The binder, an antibody Fv, covered a stretch of strands and neighbouring loops on the transcriptional antiterminator Rof from Piscirickettsiaceae, a surface where aromatic and aliphatic side chains lay among charged ones. All structures and binding outcomes here were computed, and none was measured.

Target sequence: MPIACSLYDQIEIAIMRQTLVRLRFDADQPDYCGRLRDVFAQNGQEFVITQAGDTLSLQSLSAIERINPLPSEPDKGLG

Starting Fv: VH: EVQLVQSGPELKKPGASVKVSCKASGYTFPVRVTNWVRQAPGQGLEWMGWINTHTGETTYADDFKGRFVFSLDTSVSTAYLQISSLKAEDTAVYYCERRYGTSNWGQGTLVTVSS VL: DIQVTQSPSSLSASVGDRVTITCITSTDILNNLNWYQQKPGKVPKLLISGASYLQPGVPSRFSGSGSGTDFTLTISSLQPEDVATYYCLQKWGTKPTFGQGTKVEIK

Modelled complex:
Amino acid sequence: MPIACSLYDQIEIAIMRQTLVRLRFDADQPDYCGRLRDVFAQNGQEFVITQAGDTLSLQSLSAIERINPLPSEPDKGLG
Amino acid sequence: EVQLVQSGPELKKPGASVKVSCKASGYTFPVRVTNWVRQAPGQGLEWMGWINTHTGETTYADDFKGRFVFSLDTSVSTAYLQISSLKAEDTAVYYCERRYGTSNWGQGTLVTVSS
Amino acid sequence: DIQVTQSPSSLSASVGDRVTITCITSTDILNNLNWYQQKPGKVPKLLISGASYLQPGVPSRFSGSGSGTDFTLTISSLQPEDVATYYCLQKWGTKPTFGQGTKVEIK
């Protein structure tokens, strides 16, 4: 089942801006904290690729929150 | 269920090249990243880098920039690791790995480089 | 790049002992740390993701804790089938790094 348009739009903006986010899920799926590399759809379901190369289903995505950047090294975004 | 099936063991001489394959087979989840991991005999795991299997984009760990090249053949759902100018220290098991929910590992490919 | 220091490099313990393995990262990685188990002759297996999330099918004697820079894998009561090498993996940024591994043996 596709996620709400507003959540999908926030995902796309977070990718474009390389925002550090927390993704919250309703199901038995742990929160993700980090940046997002890409978002895509397949068979009517949405997925993200995380900065470290994990694929996560967005089917149970309930919220997206911006979190403050760490004082660590700068983001080395994907080309 | 995704299975990652790698090519068989290779015995090579220094200076040669090798190409290890990693084929996704069976039911394929929408995973677009394949990692490569090296393990020398009796040693730990080393992340080598990854390739986006949809776009062909690559990221290499610093120690693996140069002689190590990731590539794709999307017509057969296969990722490749090519190692050129083989050295004895390249002797290792090479794994492909994909992460969706959990970690899915190929069975590993032993590459032995000896004179 | 982010350095990961895993300790100890090896340990020997009795069946039933509590075993603790640590990973320390050179920078704050939030909870972006995985723990893997590799039994002799086998491929690695993910035990814990997100520092503390136990993977399905992994025995409850395994637990993970920590955040930021200090992370711990605990086996509450070591069993013979837990003989393996354990690795942490930091997943901050685009270039993950494994710890050097901890070999666990039964004495």

Binder residues carry H: or L: for the heavy or light chain, and residues without a prefix belong to the target. Numbering is sequential along each chain. The parent sequence means the best design at the time.

The first mutant was H:N52D, in CDR-H2, where the asparagine only grazed Ile49. Engineered into the starting sequence, it tightened predicted binding and was kept. The aspartate made equally little contact, but H:Arg32 gained a salt bridge with Asp38, while H:Val33 stopped packing against Ile49. The benefit may have been indirect, with the new charge helping to position the arginine.

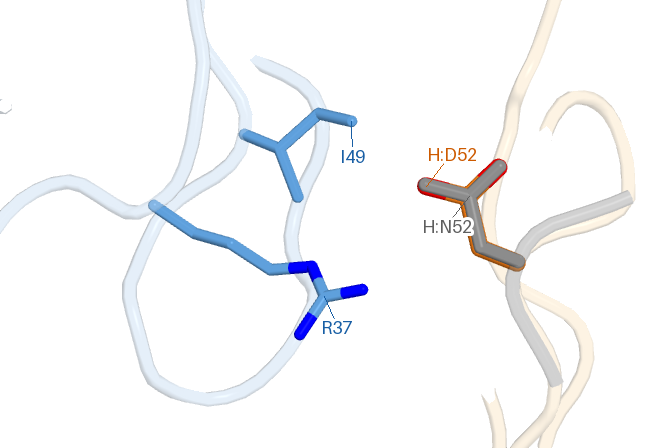
H:N52D near Arg37 and Ile49, with the old side chain gray, the new one orange and target residues blue. Each close-up shows one of several predicted models, with close polar atoms joined by dashes; a bond that most other predictions lack is treated as absent in the text.

H:F29S removed a CDR-H1 ring that rested against Phe47. This variant was a stronger predicted binder than the parent sequence and replaced it. The serine merely brushed Gln42, and H:Pro30 lost its packing against that residue. The contacts did not explain the gain, though they suggested that Phe47 could do without this aromatic partner.

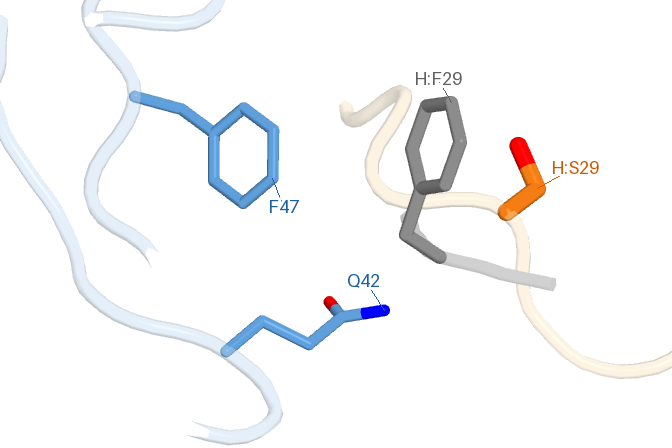
H:F29S with target residues Gln42 and Phe47.

L:L30I altered a CDR-L1 leucine lying against Cys33 and Leu70. The change left modelled binding as it was and was not kept. Isoleucine touched the same residues, so this hydrophobic patch apparently accepted either branching pattern.

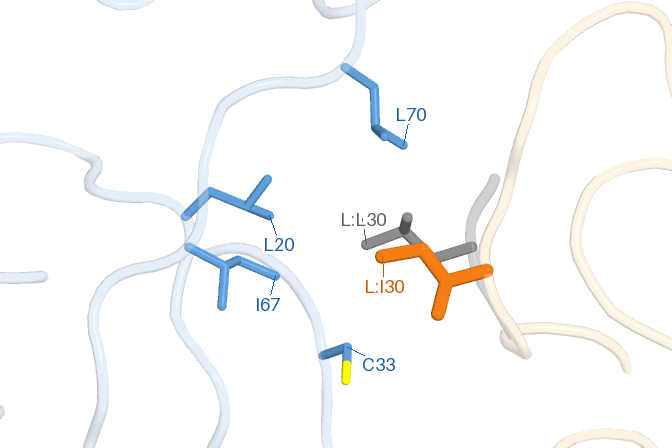
L:L30I among Leu20, Cys33, Ile67 and Leu70.

The next mutant paired L:L30I, at the same patch, with L:Y53L in CDR-L2, where the tyrosine leaned on Pro30. Together they preserved predicted binding, and the parent sequence stood. L:Ile30 now packed only against Cys33, while L:Leu53 maintained the Pro30 contact. An aliphatic side chain seemed an adequate partner for the nonpolar proline ring.

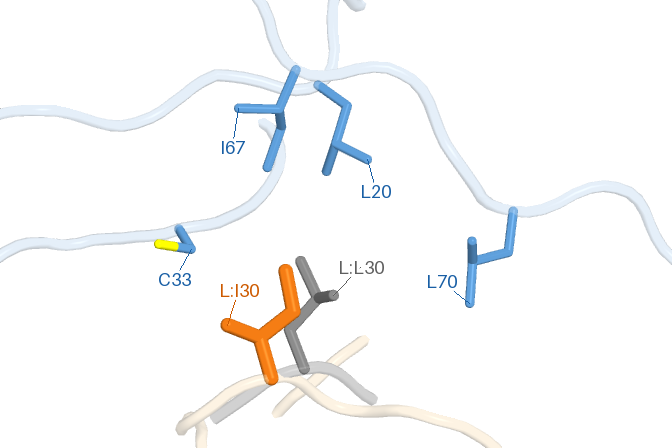
The L:L30I change of the double mutant, with Leu20, Cys33, Ile67 and Leu70.

H:Y100H came together with L:K91I. The CDR-H3 tyrosine had packed against Phe47 and Thr55, and the CDR-L3 lysine had lain against Asp54 and formed a salt bridge with it. This variant was no different from the parent sequence in computed binding and was set aside. Histidine kept both contacts and added a hydrogen bond to the Thr55 backbone. Isoleucine scarcely reached Ala52 or Asp54, and L:Gly93 lost its backbone hydrogen bond with Ala52. Gains and losses may have cancelled, or each may have mattered little.

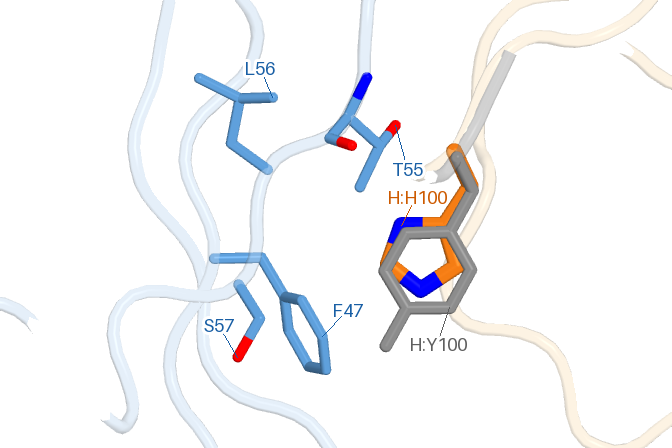
H:Y100H beside Phe47, Thr55, Leu56 and Ser57.

Another mutant combined H:R32I with L:G93A. The CDR-H1 arginine had paired with Asp38 and packed against Phe40 and Ile49, while the CDR-L3 glycine had bonded to Ala52, backbone to backbone. The pair weakened predicted binding severely and was dropped. No reliable bound arrangement emerged, so there were no new contacts to read. Isoleucine could supply neither the charge nor the reach of arginine, a plausible cause, but adding a methyl group at the glycine might also have strained its loop.

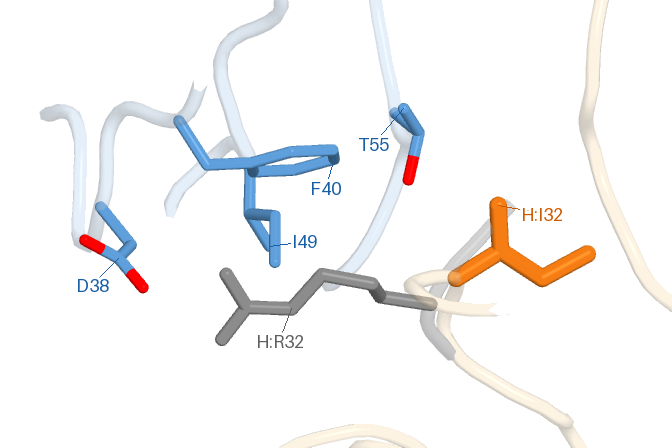
H:R32I with Asp38, Phe40, Ile49 and Thr55.

H:R32F with L:Y53S replaced the same arginine, along with the tyrosine that covered Pro30. Built into the parent sequence, these changes greatly loosened modelled binding and were discarded. Phenylalanine lay against Thr55 instead of Asp38, Phe40 and Ile49, and serine hardly met Pro30. H:Val33 regained Ile49, but L:Trp92 lost its packing with Glu73, and H:Asp52 sat close to Asp38. Removing the arginine probably left those two aspartates repelling each other, although the serine's share of the damage could not be separated.

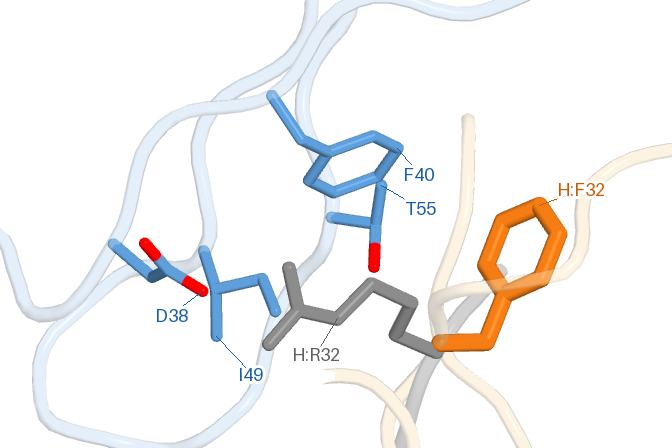
H:R32F with Asp38, Phe40, Ile49 and Thr55.

H:S29N revisited the CDR-H1 serine that brushed Gln42. The variant matched the parent sequence in predicted binding, so serine stayed. Asparagine made the same glancing contact, suggesting that either small polar residue suited this spot.

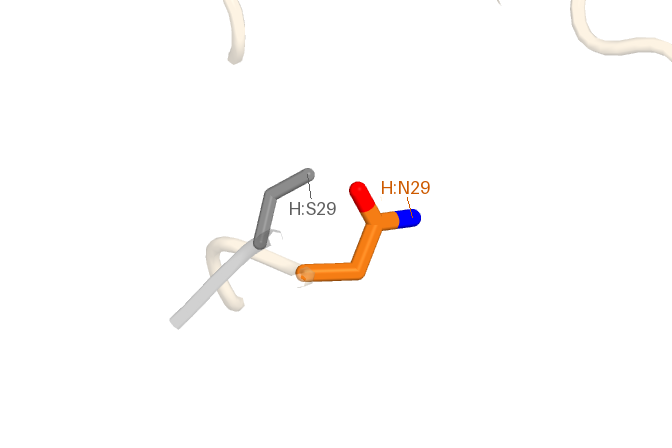
H:S29N, with no target residue near enough to be drawn.

H:V33Q put a longer, polar side chain in place of the CDR-H1 valine that sat against Gly53. Its computed effect was to weaken binding, and valine was retained. Glutamine still met Gly53, as H:Trp50 now did, and the H:Arg32 backbone gained a hydrogen bond to Thr55. However, H:Arg99 lost its backbone pairing with Thr55. That bond to a target strand may have been worth more than the added contacts.

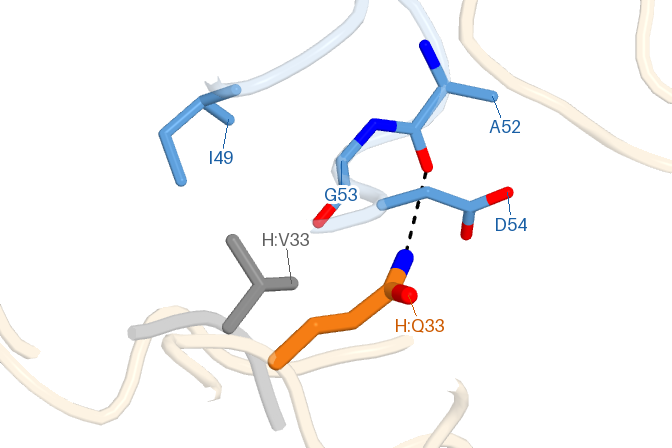
H:V33Q near Ile49, Ala52, Gly53 and Asp54.

L:K91L and L:G93D changed CDR-L3 at the lysine paired with Asp54 and the glycine bonded to the Ala52 backbone. Introduced together, they tightened predicted binding, and both entered the parent sequence. Leucine packed against Ala52, while aspartate only skimmed Gln51 and Ala52. In the heavy chain, H:Val33 picked up Ile49 and H:Trp50 picked up Gly53, although H:Asp52 came near the like charge of Asp38. Better nonpolar packing may have outweighed the lost polar bonds, but neither change could be credited alone.

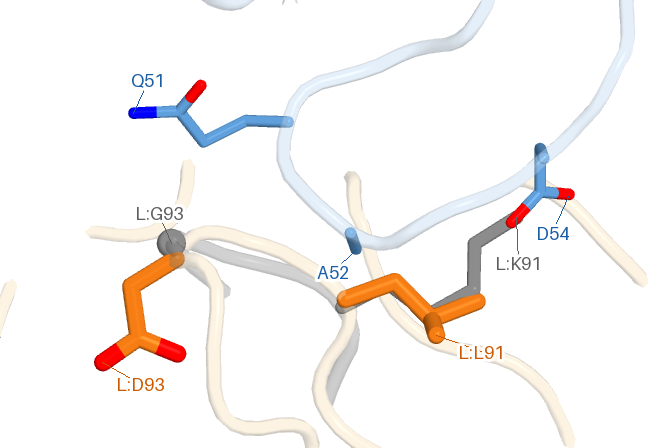
L:K91L and L:G93D with Gln51, Ala52 and Asp54.

H:G101A added a methyl group to a CDR-H3 glycine in marginal contact with Thr55. This variant was predicted to bind about as well as the new parent sequence and was not adopted. Alanine remained on the fringe of Thr55, and H:Trp50 lost its Gly53 contact. There seemed to be room for the methyl, but little for it to do.

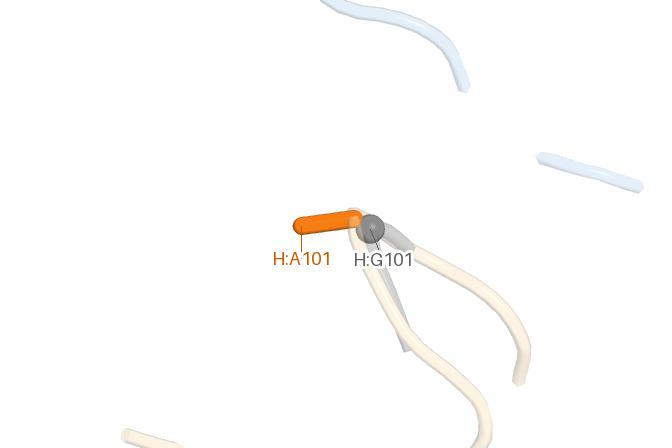
H:G101A, with no target residue within drawing distance.

H:P30T replaced the CDR-H1 proline resting on Phe47. Computed binding stayed where it was, and the proline remained. Threonine held on to Phe47 and also reached Gln42, which implied that the proline's rigid ring was not essential.

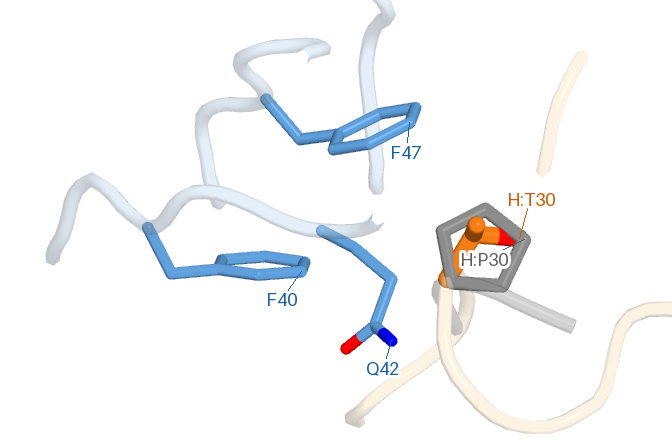
H:P30T alongside Phe40, Gln42 and Phe47.

L:D28H exchanged a CDR-L1 aspartate that lay against Leu70. Placed in the parent sequence, it preserved modelled binding and was not carried forward. Histidine also met Leu70, while L:Trp92 lost both its hydrogen bond and its packing with Glu73. Those contacts were perhaps minor, or were offset by a ring better suited to leucine.

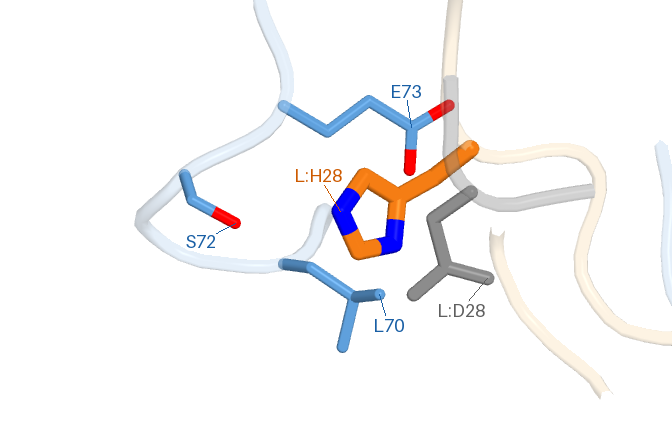
L:D28H near Leu70, Ser72 and Glu73.

L:L91V shortened the CDR-L3 leucine that packed against Ala52. The variant was on a par with the parent sequence in predicted binding, so leucine stayed. Valine made only faint contact with Ala52 and Asp54. H:Trp50 lost Gly53 and L:Trp92 lost its hydrogen bond to Glu73, but L:Leu30 gained Leu20 and H:Asp52 no longer crowded Asp38. These shifts may have balanced out, and close packing on Ala52 appeared optional.

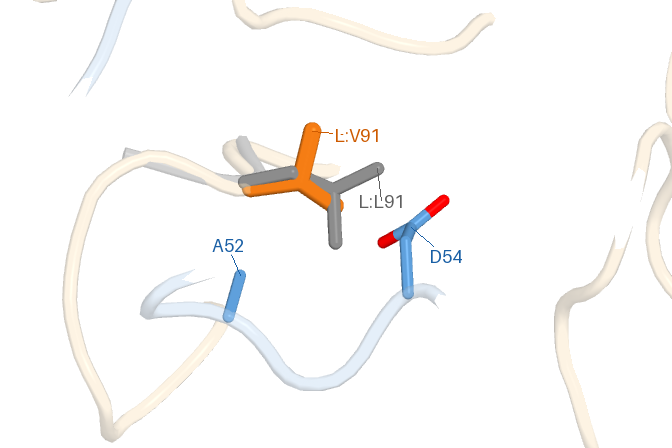
L:L91V beside Ala52 and Asp54.

H:V31S replaced a CDR-H1 valine that just reached Thr55. It left expected binding much as it was and was not kept. Serine was equally peripheral, which probably explained the tolerance. Elsewhere, the H:Arg32 backbone bonded to Thr55 and the H:Asp52 approach to Asp38 eased, while H:Val33 lost Ile49 and L:Trp92 lost its hydrogen bond to Glu73.

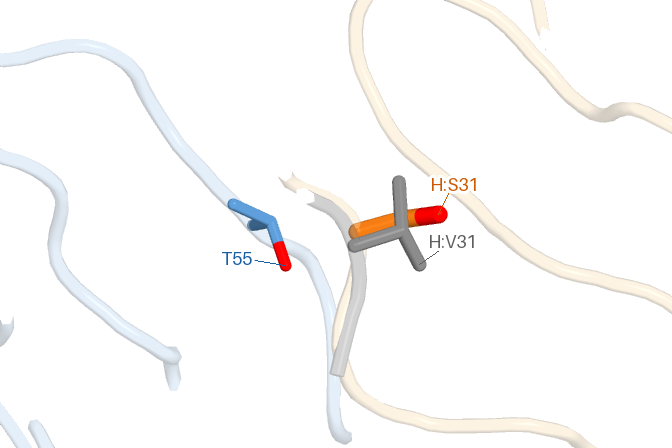
H:V31S next to Thr55.

H:E57S took out the CDR-H2 glutamate that formed a salt bridge with Arg37. Engineered into the parent sequence, it preserved predicted binding, and the glutamate was retained. Serine had no lasting contact with the target. The bridge apparently added little, as is common when water competes for a pair of charges.

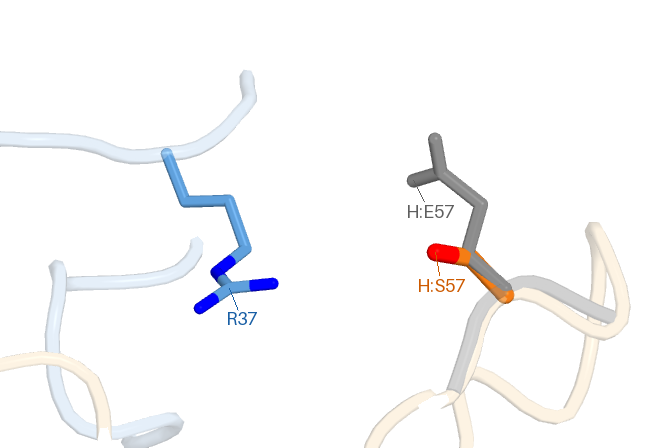
H:E57S with target residue Arg37.

H:T59R introduced a positive charge at a CDR-H2 threonine that lightly touched Arg37. This variant was no different from the parent sequence in modelled binding and was passed over. The new arginine found no stable target partner, H:Trp50 lost Gly53, and H:Glu57 lost its bridge to Arg37, again suggesting that this bridge was dispensable.

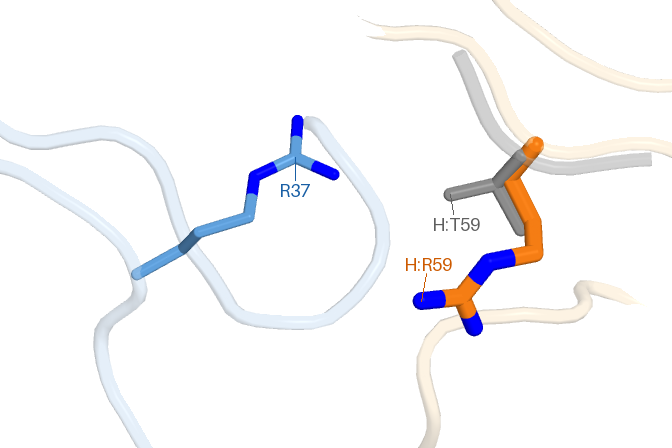
H:T59R with target residue Arg37.

The best design overall carried H:F29S, H:N52D, L:K91L and L:G93D. It was predicted to bind far better than the starting Fv, with a confidently modelled interface.

Final Fv: VH: EVQLVQSGPELKKPGASVKVSCKASGYTSPVRVTNWVRQAPGQGLEWMGWIDTHTGETTYADDFKGRFVFSLDTSVSTAYLQISSLKAEDTAVYYCERRYGTSNWGQGTLVTVSS VL: DIQVTQSPSSLSASVGDRVTITCITSTDILNNLNWYQQKPGKVPKLLISGASYLQPGVPSRFSGSGSGTDFTLTISSLQPEDVATYYCLQLWDTKPTFGQGTKVEIK

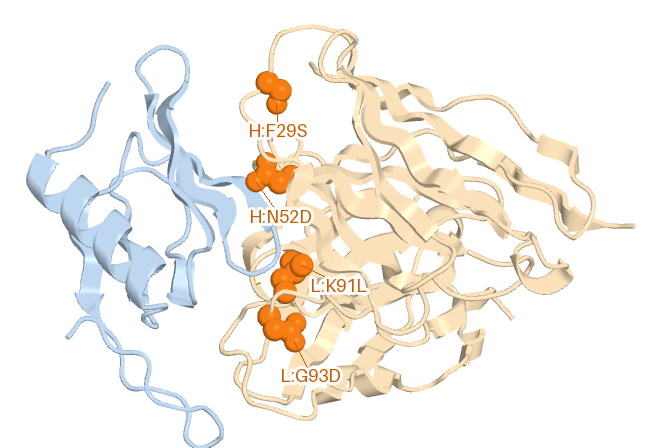
The final complex, with the target pale blue, the binder pale orange and the side chains that differ from the start as orange spheres.

Taken together, the predictions favored H:Arg32, whose charge met Asp38 while its long side chain lay against Phe40 and Ile49, and a compact hydrophobic residue like H:Val33 over Ile49 and Gly53. In CDR-H3, H:Arg99 engaged Asp54 and the backbone of Ala52 and Thr55, and the ring of H:Tyr100 covered Phe47 and Thr55. H:Trp50 lay against Arg37, while L:Leu30 and L:Trp92 supplied hydrophobic cover for Leu20, Cys33 and Leu70. H:Arg99 and these tryptophans were never changed, so their importance rested on contacts alone.

Around that core, the predictions favored a small polar residue at H:29, aspartate at H:52, and an aliphatic residue at L:91 together with L:Asp93. Changes at H:30, H:31, H:57, H:59, H:101 and L:28 made little computed difference. They argued against glutamine at H:33 and, most strongly, against hydrophobic replacements for H:Arg32, with the caveat that both such mutants also carried a light-chain change.